User: The target is the bacterial UPF0102 protein A2Y95_13105.

Target sequence: MRRRTGATGEALARRALEREGYRVLSCNYRCRYGEVDLVAEERGIIAFVEVKTRRGGAFGLPALAVTRAKRGRMIRVALHYLATNRLTGVTARFDVVSVIASSEGWKVEILRNAFSVEEGG

Starting nanobody, numbered sequentially along the chain: QVQLQESGGGLVQAGGSLRLSCAASGSISSFNYLGWYRQAPGKQRELVAVIIEGEISYADSVKGRFTISRDNAKNTVYLQMDSLRPEDTAVYYCNAARLLYIYSDYWGQGTQVTVSS

This is the structural model for those sequences.
Amino acid sequence: MRRRTGATGEALARRALEREGYRVLSCNYRCRYGEVDLVAEERGIIAFVEVKTRRGGAFGLPALAVTRAKRGRMIRVALHYLATNRLTGVTARFDVVSVIASSEGWKVEILRNAFSVEEGG
Amino acid sequence: QVQLQESGGGLVQAGGSLRLSCAASGSISSFNYLGWYRQAPGKQRELVAVIIEGEISYADSVKGRFTISRDNAKNTVYLQMDSLRPEDTAVYYCNAARLLYIYSDYWGQGTQVTVSS
């Protein structure tokens, strides 16, 4: 059930990103440190994208927040991706796409730079 | 540019221990990827151990025998290698990377570890 709804949301997210000029590089990228819904490129920047599918309700910044644990997983996956693909020198960021089902159909919002890697200790 | 220099390699008998050090020429506190790789003759370089955004993981072949750690005050990454086997013979490379906005990575020159039977 949820896998089917998530697949629809990810397809809608991909289309919205492509309309905004992103090029999708990988879907459902997985490694030993976790997974990321989409890896995409926009104007030379590699974006690691979390897709959030929701039914109605509140949206905006609080609805687009990524938990600390999820941020950690996404950062580890991003590091693995960049290291594996030897992407030295590229700029990377973390985006969220919200896919909201409502009585009026689907609403898709893109939040660029949803969070930043913070310097450690 | 950050420079990495490995030390602590050498010849050791099977069952023995070695501690590799990787000294950085600058601060490592901003690095969120610190790892050790190894390359045996005729084989591809393989990841041995990594600290990646605070999570430690090991290759299956070394779990329970090797321990990676970091000391930010000394700008040094360590690989403690216990219960060494001839199969651990390789050149060991230190790797440090960081992602803030730009992905940057650095490699050491390698240190030879030879485990005799």

All structures and binding effects here are predicted rather than measured, and may be mistaken.

For the first round, evaluate these binder changes together: asparagine in place of Ser29, lysine in place of both Ser57 and Tyr101, and phenylalanine in place of Tyr103.

Reply: The variant probably underperforms the starting sequence by far, and has no reliable pose. Originally, Tyr101 and Tyr103 in CDR3 form backbone hydrogen bonds with the target, while both serines only graze it. No single change can be blamed.

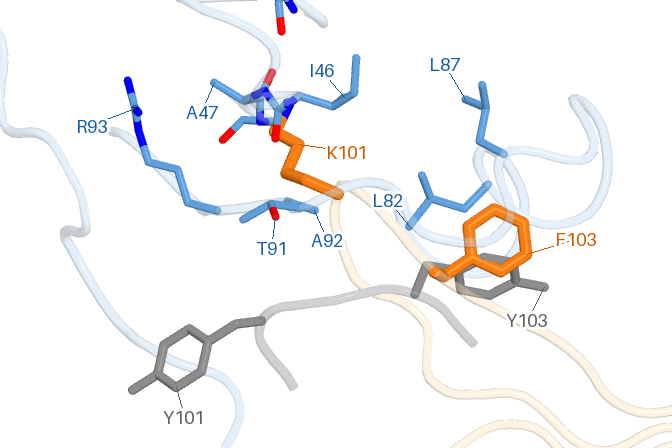
Phenylalanine in place of Tyr103 and lysine in place of Tyr101, overlaid on the earlier pose near target Leu82 and Ala92, with old side chains gray, new ones orange and target residues blue. Here and below, any dashes link polar atoms that lie close in one sampled model; a bond that most other predictions lack is treated as absent in the text.

User: Predict the consequence of aspartate in place of Ser57.

Reply: Probably stronger engagement. This CDR2 serine only brushes target Arg32 and Tyr33. Aspartate forms a salt bridge with the arginine, and both hydrogen-bonds to and rests against the tyrosine, suggesting that a negative charge suits this loop. This becomes the parent sequence.

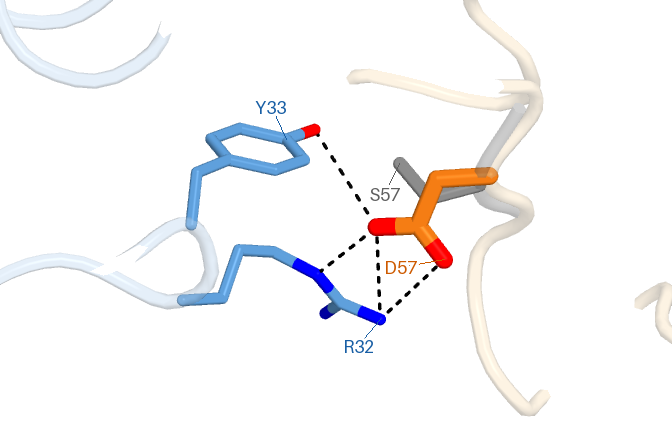
Aspartate in place of Ser57, beside target Arg32 and Tyr33.

User: Does it bind more tightly with tryptophan in place of Ile52, glutamine in place of Glu55, asparagine in place of Leu99 and isoleucine in place of Tyr103?

Reply: No; predicted binding is far weaker, with no dependable pose. Glutamine cannot keep Glu55's salt bridge to target Arg76, and the other three original residues all touch target Leu79. Any of these changes could contribute.

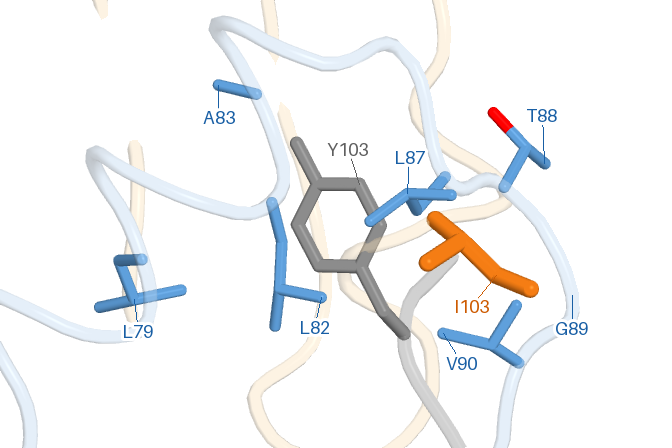
Isoleucine in place of Tyr103, overlaid on the earlier pose near target Leu79, Leu82 and Leu87.

User: Would phenylalanine in place of Leu99 make a stronger or weaker candidate?

Reply: Stronger, the predictions suggest. This CDR3 position keeps its contacts with target Leu79, Leu82 and Phe94 and adds Ala92 and Val117, so the larger ring probably fills the hydrophobic patch better. Binder Tyr33 also gains contact with target Ala83. The change joins Asp57 in the parent sequence.

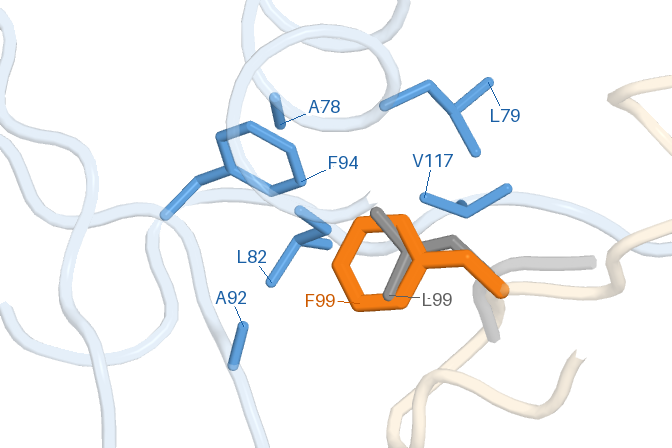
Phenylalanine in place of Leu99, among target Leu79, Leu82, Ala92, Phe94 and Val117.

User: What's glutamate in place of Asp105 likely to do to binding?

Reply: Likely nothing. In CDR3, aspartate's hydrogen bond to target Thr88 gives way to a backbone hydrogen bond and packing with that residue, while binder Asp57 settles against target Arg32. The trade appears even, and the parent sequence stays.

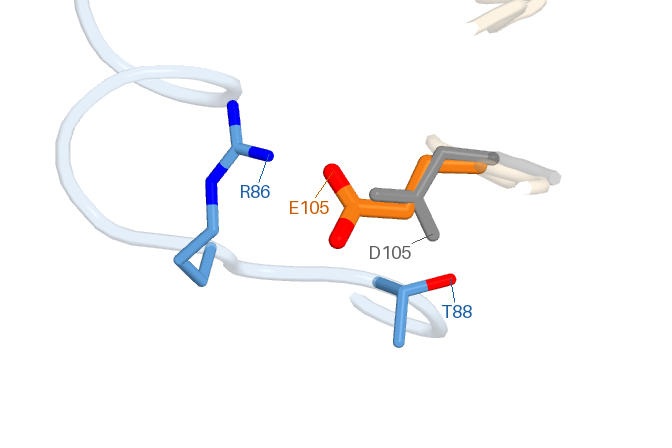
Glutamate in place of Asp105, near target Arg86 and Thr88.

User: Evaluate leucine in place of Glu53.

Reply: It probably underperforms the parent sequence. This CDR2 position still touches target Ile75 and Arg76, adding a backbone hydrogen bond to the latter. However, binder Tyr33 loses target Ala83, and binder Asp57 loses its hydrogen bond to target Tyr33. Removing a negative charge near the arginine may also hurt.

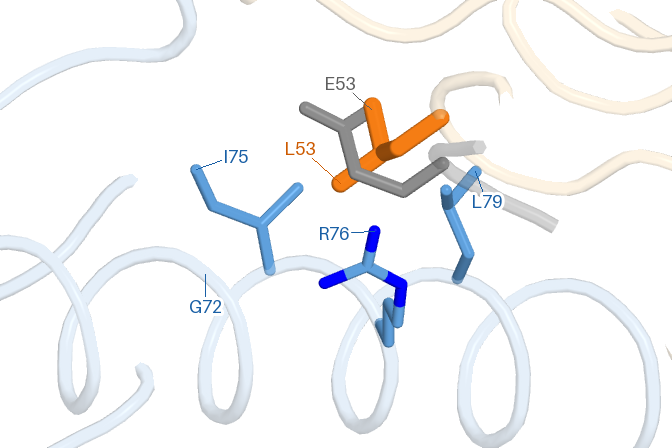
Leucine in place of Glu53, near target Ile75 and Arg76.

User: Predict the consequence of tyrosine in place of Ile52.

Reply: Probably much weaker engagement, and no convincing pose emerges. The CDR2 isoleucine nestles among target Tyr33, Arg76 and Leu79, where a bulky ring may not fit.

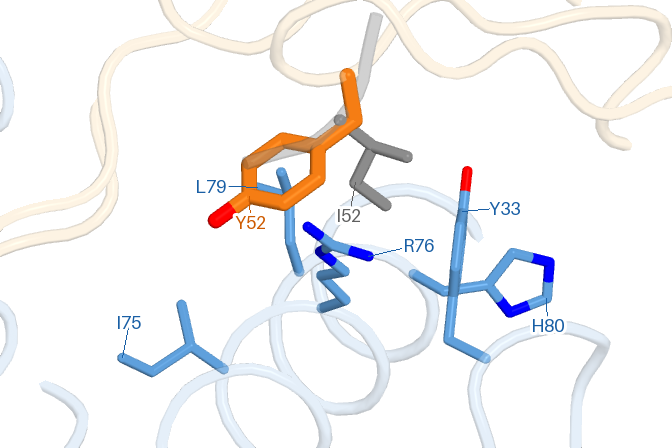
Tyrosine in place of Ile52, overlaid on the earlier pose near target Tyr33, Arg76 and Leu79.

User: Does tyrosine in place of Phe99 tighten binding?

Reply: No; binding is predicted to be far weaker, and the binder's placement becomes uncertain. Tyrosine adds only a hydroxyl, but the phenylalanine sits among nonpolar target side chains, where burying a polar group without a partner would probably be costly.

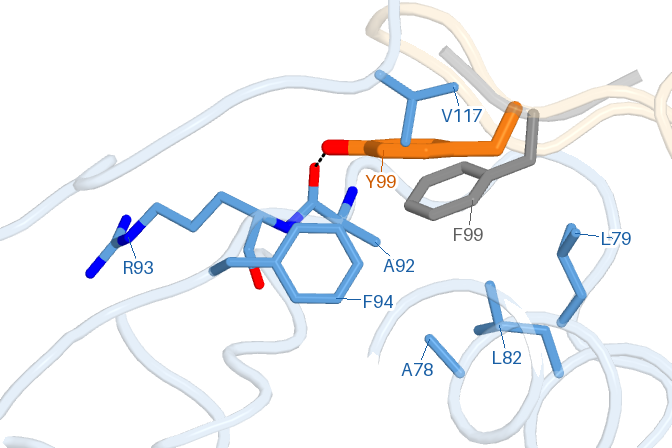
Tyrosine in place of Phe99, overlaid on the earlier pose near target Leu82, Ala92 and Phe94.

User: Would isoleucine in place of Glu53 make a stronger or weaker candidate?

Reply: Much weaker, by prediction. It keeps target Ile75 and Arg76, adding Leu79 and a backbone hydrogen bond to Arg76. Binder Ile52 and Asp57 also gain contacts, while binder Asn32 loses target Leu79. These contacts don't explain so large a drop, though the missing charge may matter, as with leucine.

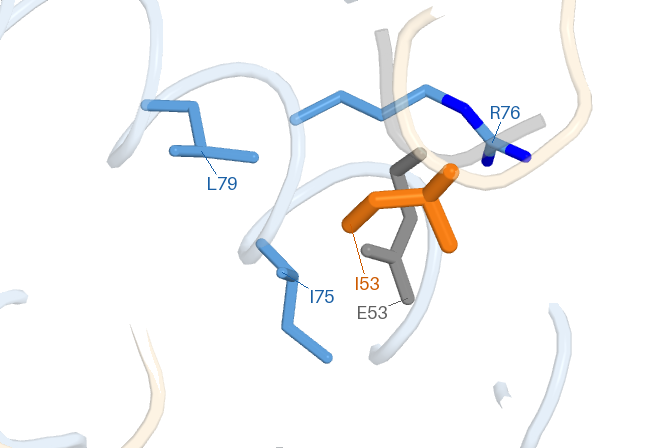
Isoleucine in place of Glu53, beside target Ile75, Arg76 and Leu79.

User: What's leucine in place of Tyr103 likely to do to binding?

Reply: Likely diminish it greatly. Tyrosine lies against target Leu82, Ala83, Leu87 and Thr88, with backbone bonds to Gly89 and Val90. With leucine, the binder adopts a different pose, putting this residue against target Ile75, Leu79, Ala92 and Phe94. The tyrosine may therefore anchor CDR3.

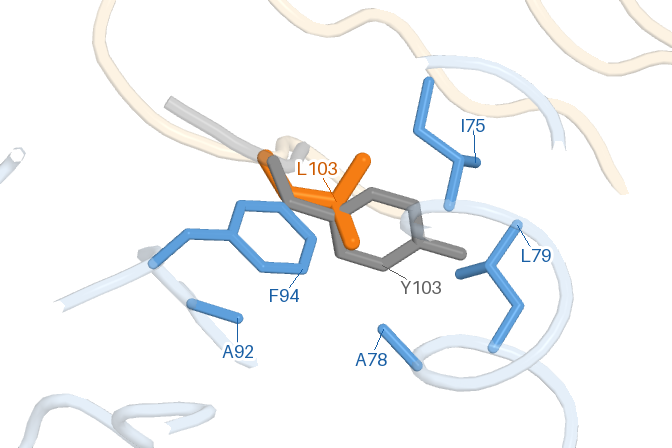
Leucine in place of Tyr103, with the old binder overlaid on the new pose near target Ile75, Leu79, Ala92 and Phe94.

User: Evaluate aspartate in place of binder Tyr33, isoleucine in place of Asp57, leucine in place of Phe99 and tryptophan in place of Tyr101.

Reply: It probably falls far below the parent sequence, and lacks a trustworthy pose. This round undoes both earlier gains and removes a CDR1 ring that touches target Leu79 and Ala83, though the individual effects can't be separated.

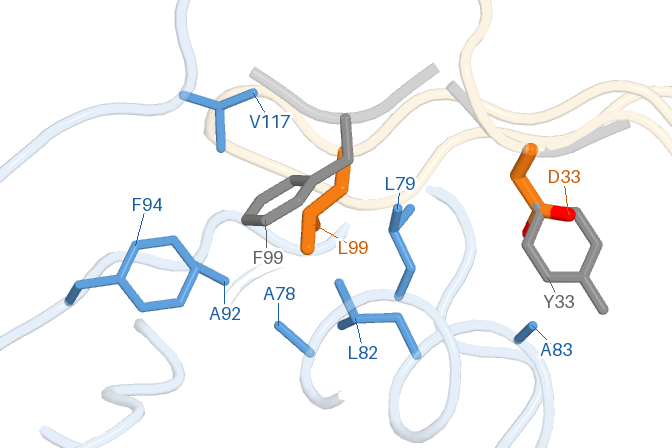
Leucine in place of Phe99 and aspartate in place of binder Tyr33, overlaid on the earlier pose near target Leu79, Ala83 and Phe94.

User: Predict the consequence of glutamate in place of Ile52.

Reply: Probably much weaker engagement, with no clear pose. Although target Arg76 is nearby, a charge apparently cannot replace isoleucine's nonpolar packing. Together with the tyrosine result, this suggests the position needs something compact and hydrophobic.

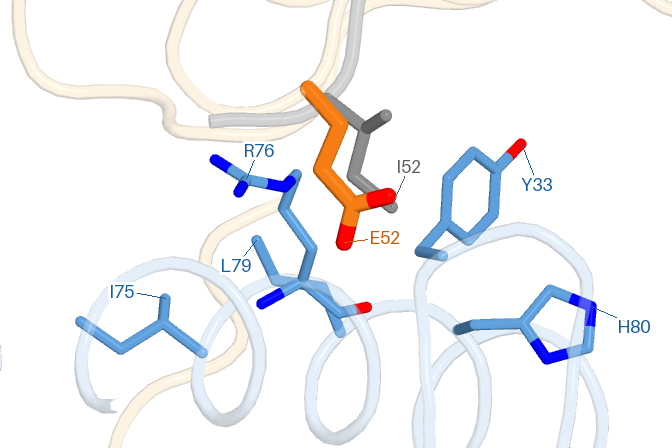
Glutamate in place of Ile52, overlaid on the earlier pose near target Tyr33, Arg76 and Leu79.

User: Is binding tighter with tryptophan in place of binder Tyr33, leucine in place of Asp57, histidine in place of Leu100 and isoleucine in place of Tyr103?

Reply: No; expected binding is far weaker, and the binder can't be placed reliably. The salt bridge to target Arg32 becomes impossible, and Tyr103's ring is gone. Leu100's contacts with target Val117 and Glu119 may also suffer, but no cause is isolated.

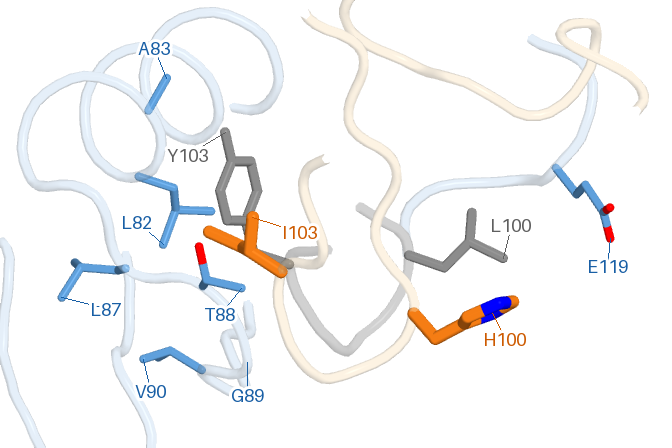
Isoleucine in place of Tyr103 and histidine in place of Leu100, overlaid on the earlier pose near target Leu82, Leu87 and Glu119.

User: Would lysine in place of Ile52, asparagine in place of Asp57, phenylalanine in place of Tyr58 and histidine in place of Tyr103 make a stronger or weaker candidate?

Reply: Far weaker, it seems, with no credible predicted pose. Lysine would bring positive charge near target Arg76, asparagine lacks the charge that pairs with target Arg32, and histidine offers a smaller ring. Each might contribute.

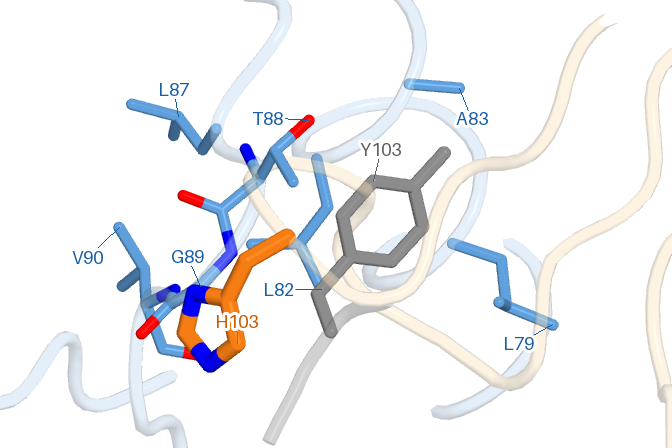
Histidine in place of Tyr103, overlaid on the earlier pose near target Leu82, Ala83 and Leu87.

User: What's alanine in place of Tyr103 likely to do to binding?

Reply: Likely diminish it sharply, leaving the pose uncertain. Alanine could in principle keep the backbone bonds to target Gly89 and Val90, so the ring's packing is probably what is missed.

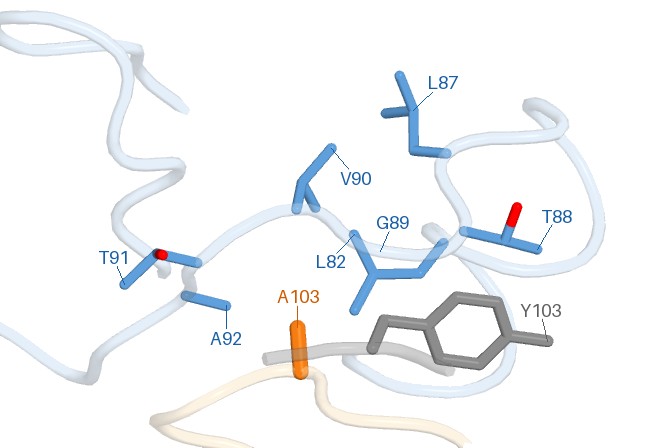
Alanine in place of Tyr103, near target Leu82, Leu87, Gly89 and Val90.

User: Evaluate arginine in place of Tyr101, valine in place of Ile102, tyrosine in place of Ser104 and glutamate in place of Asp105.

Reply: It probably outperforms the parent sequence, and is carried forward. Arg101 keeps the backbone bond to target Ala92 but loses Ser116. Val102 keeps target Gly89 and adds Thr91, and Tyr104 reaches target Gly89 where serine had no steady contact. Glu105 stays on target Thr88 and forms a salt bridge with Arg86, while binder Tyr58 loses its backbone bond to target Arg32. Broader CDR3 contact may explain the gain, but no single change earns the credit, and glutamate alone makes no evident difference.

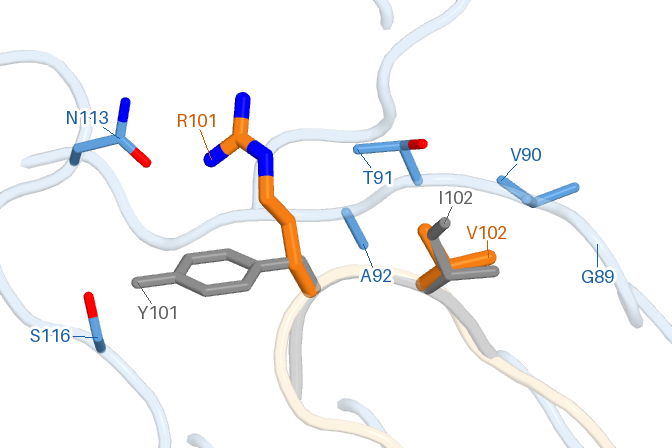
Arginine in place of Tyr101 and valine in place of Ile102, near target Gly89, Thr91, Ala92 and Ser116.

User: Which design is best overall?

Reply: The one combining Asp57, Phe99 and those four CDR3 changes, which is predicted to do far better than the start.

Final sequence: QVQLQESGGGLVQAGGSLRLSCAASGSISSFNYLGWYRQAPGKQRELVAVIIEGEIDYADSVKGRFTISRDNAKNTVYLQMDSLRPEDTAVYYCNAARFLRVYYEYWGQGTQVTVSS

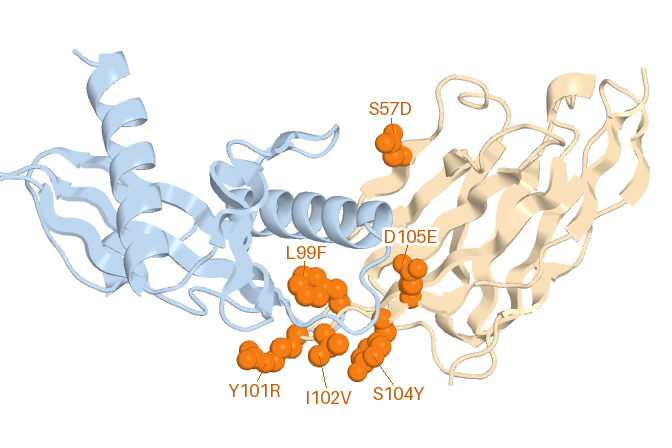
The final complex, with the target pale blue, the binder pale orange and side chains that differ from the start as orange spheres.

User: What does this target want from a binder?

Reply: The predictions favor a hydrophobic center around target Leu79, Leu82 and Phe94, supplied by a compact isoleucine at binder position 52, phenylalanine at 99 and tyrosine at 103. Binder positions 101 and 103 add backbone bonds to target Gly89, Val90 and Ala92.

Around that center, they favor acidic binder residues facing target arginines: Asp57 at Arg32, Glu53 and Glu55 at Arg76 and, less certainly, Glu105 at Arg86. They argue against a bulky ring or charge at 52, aliphatic replacements at 53, a hydroxyl on the ring at 99, and smaller nonaromatic side chains at 103.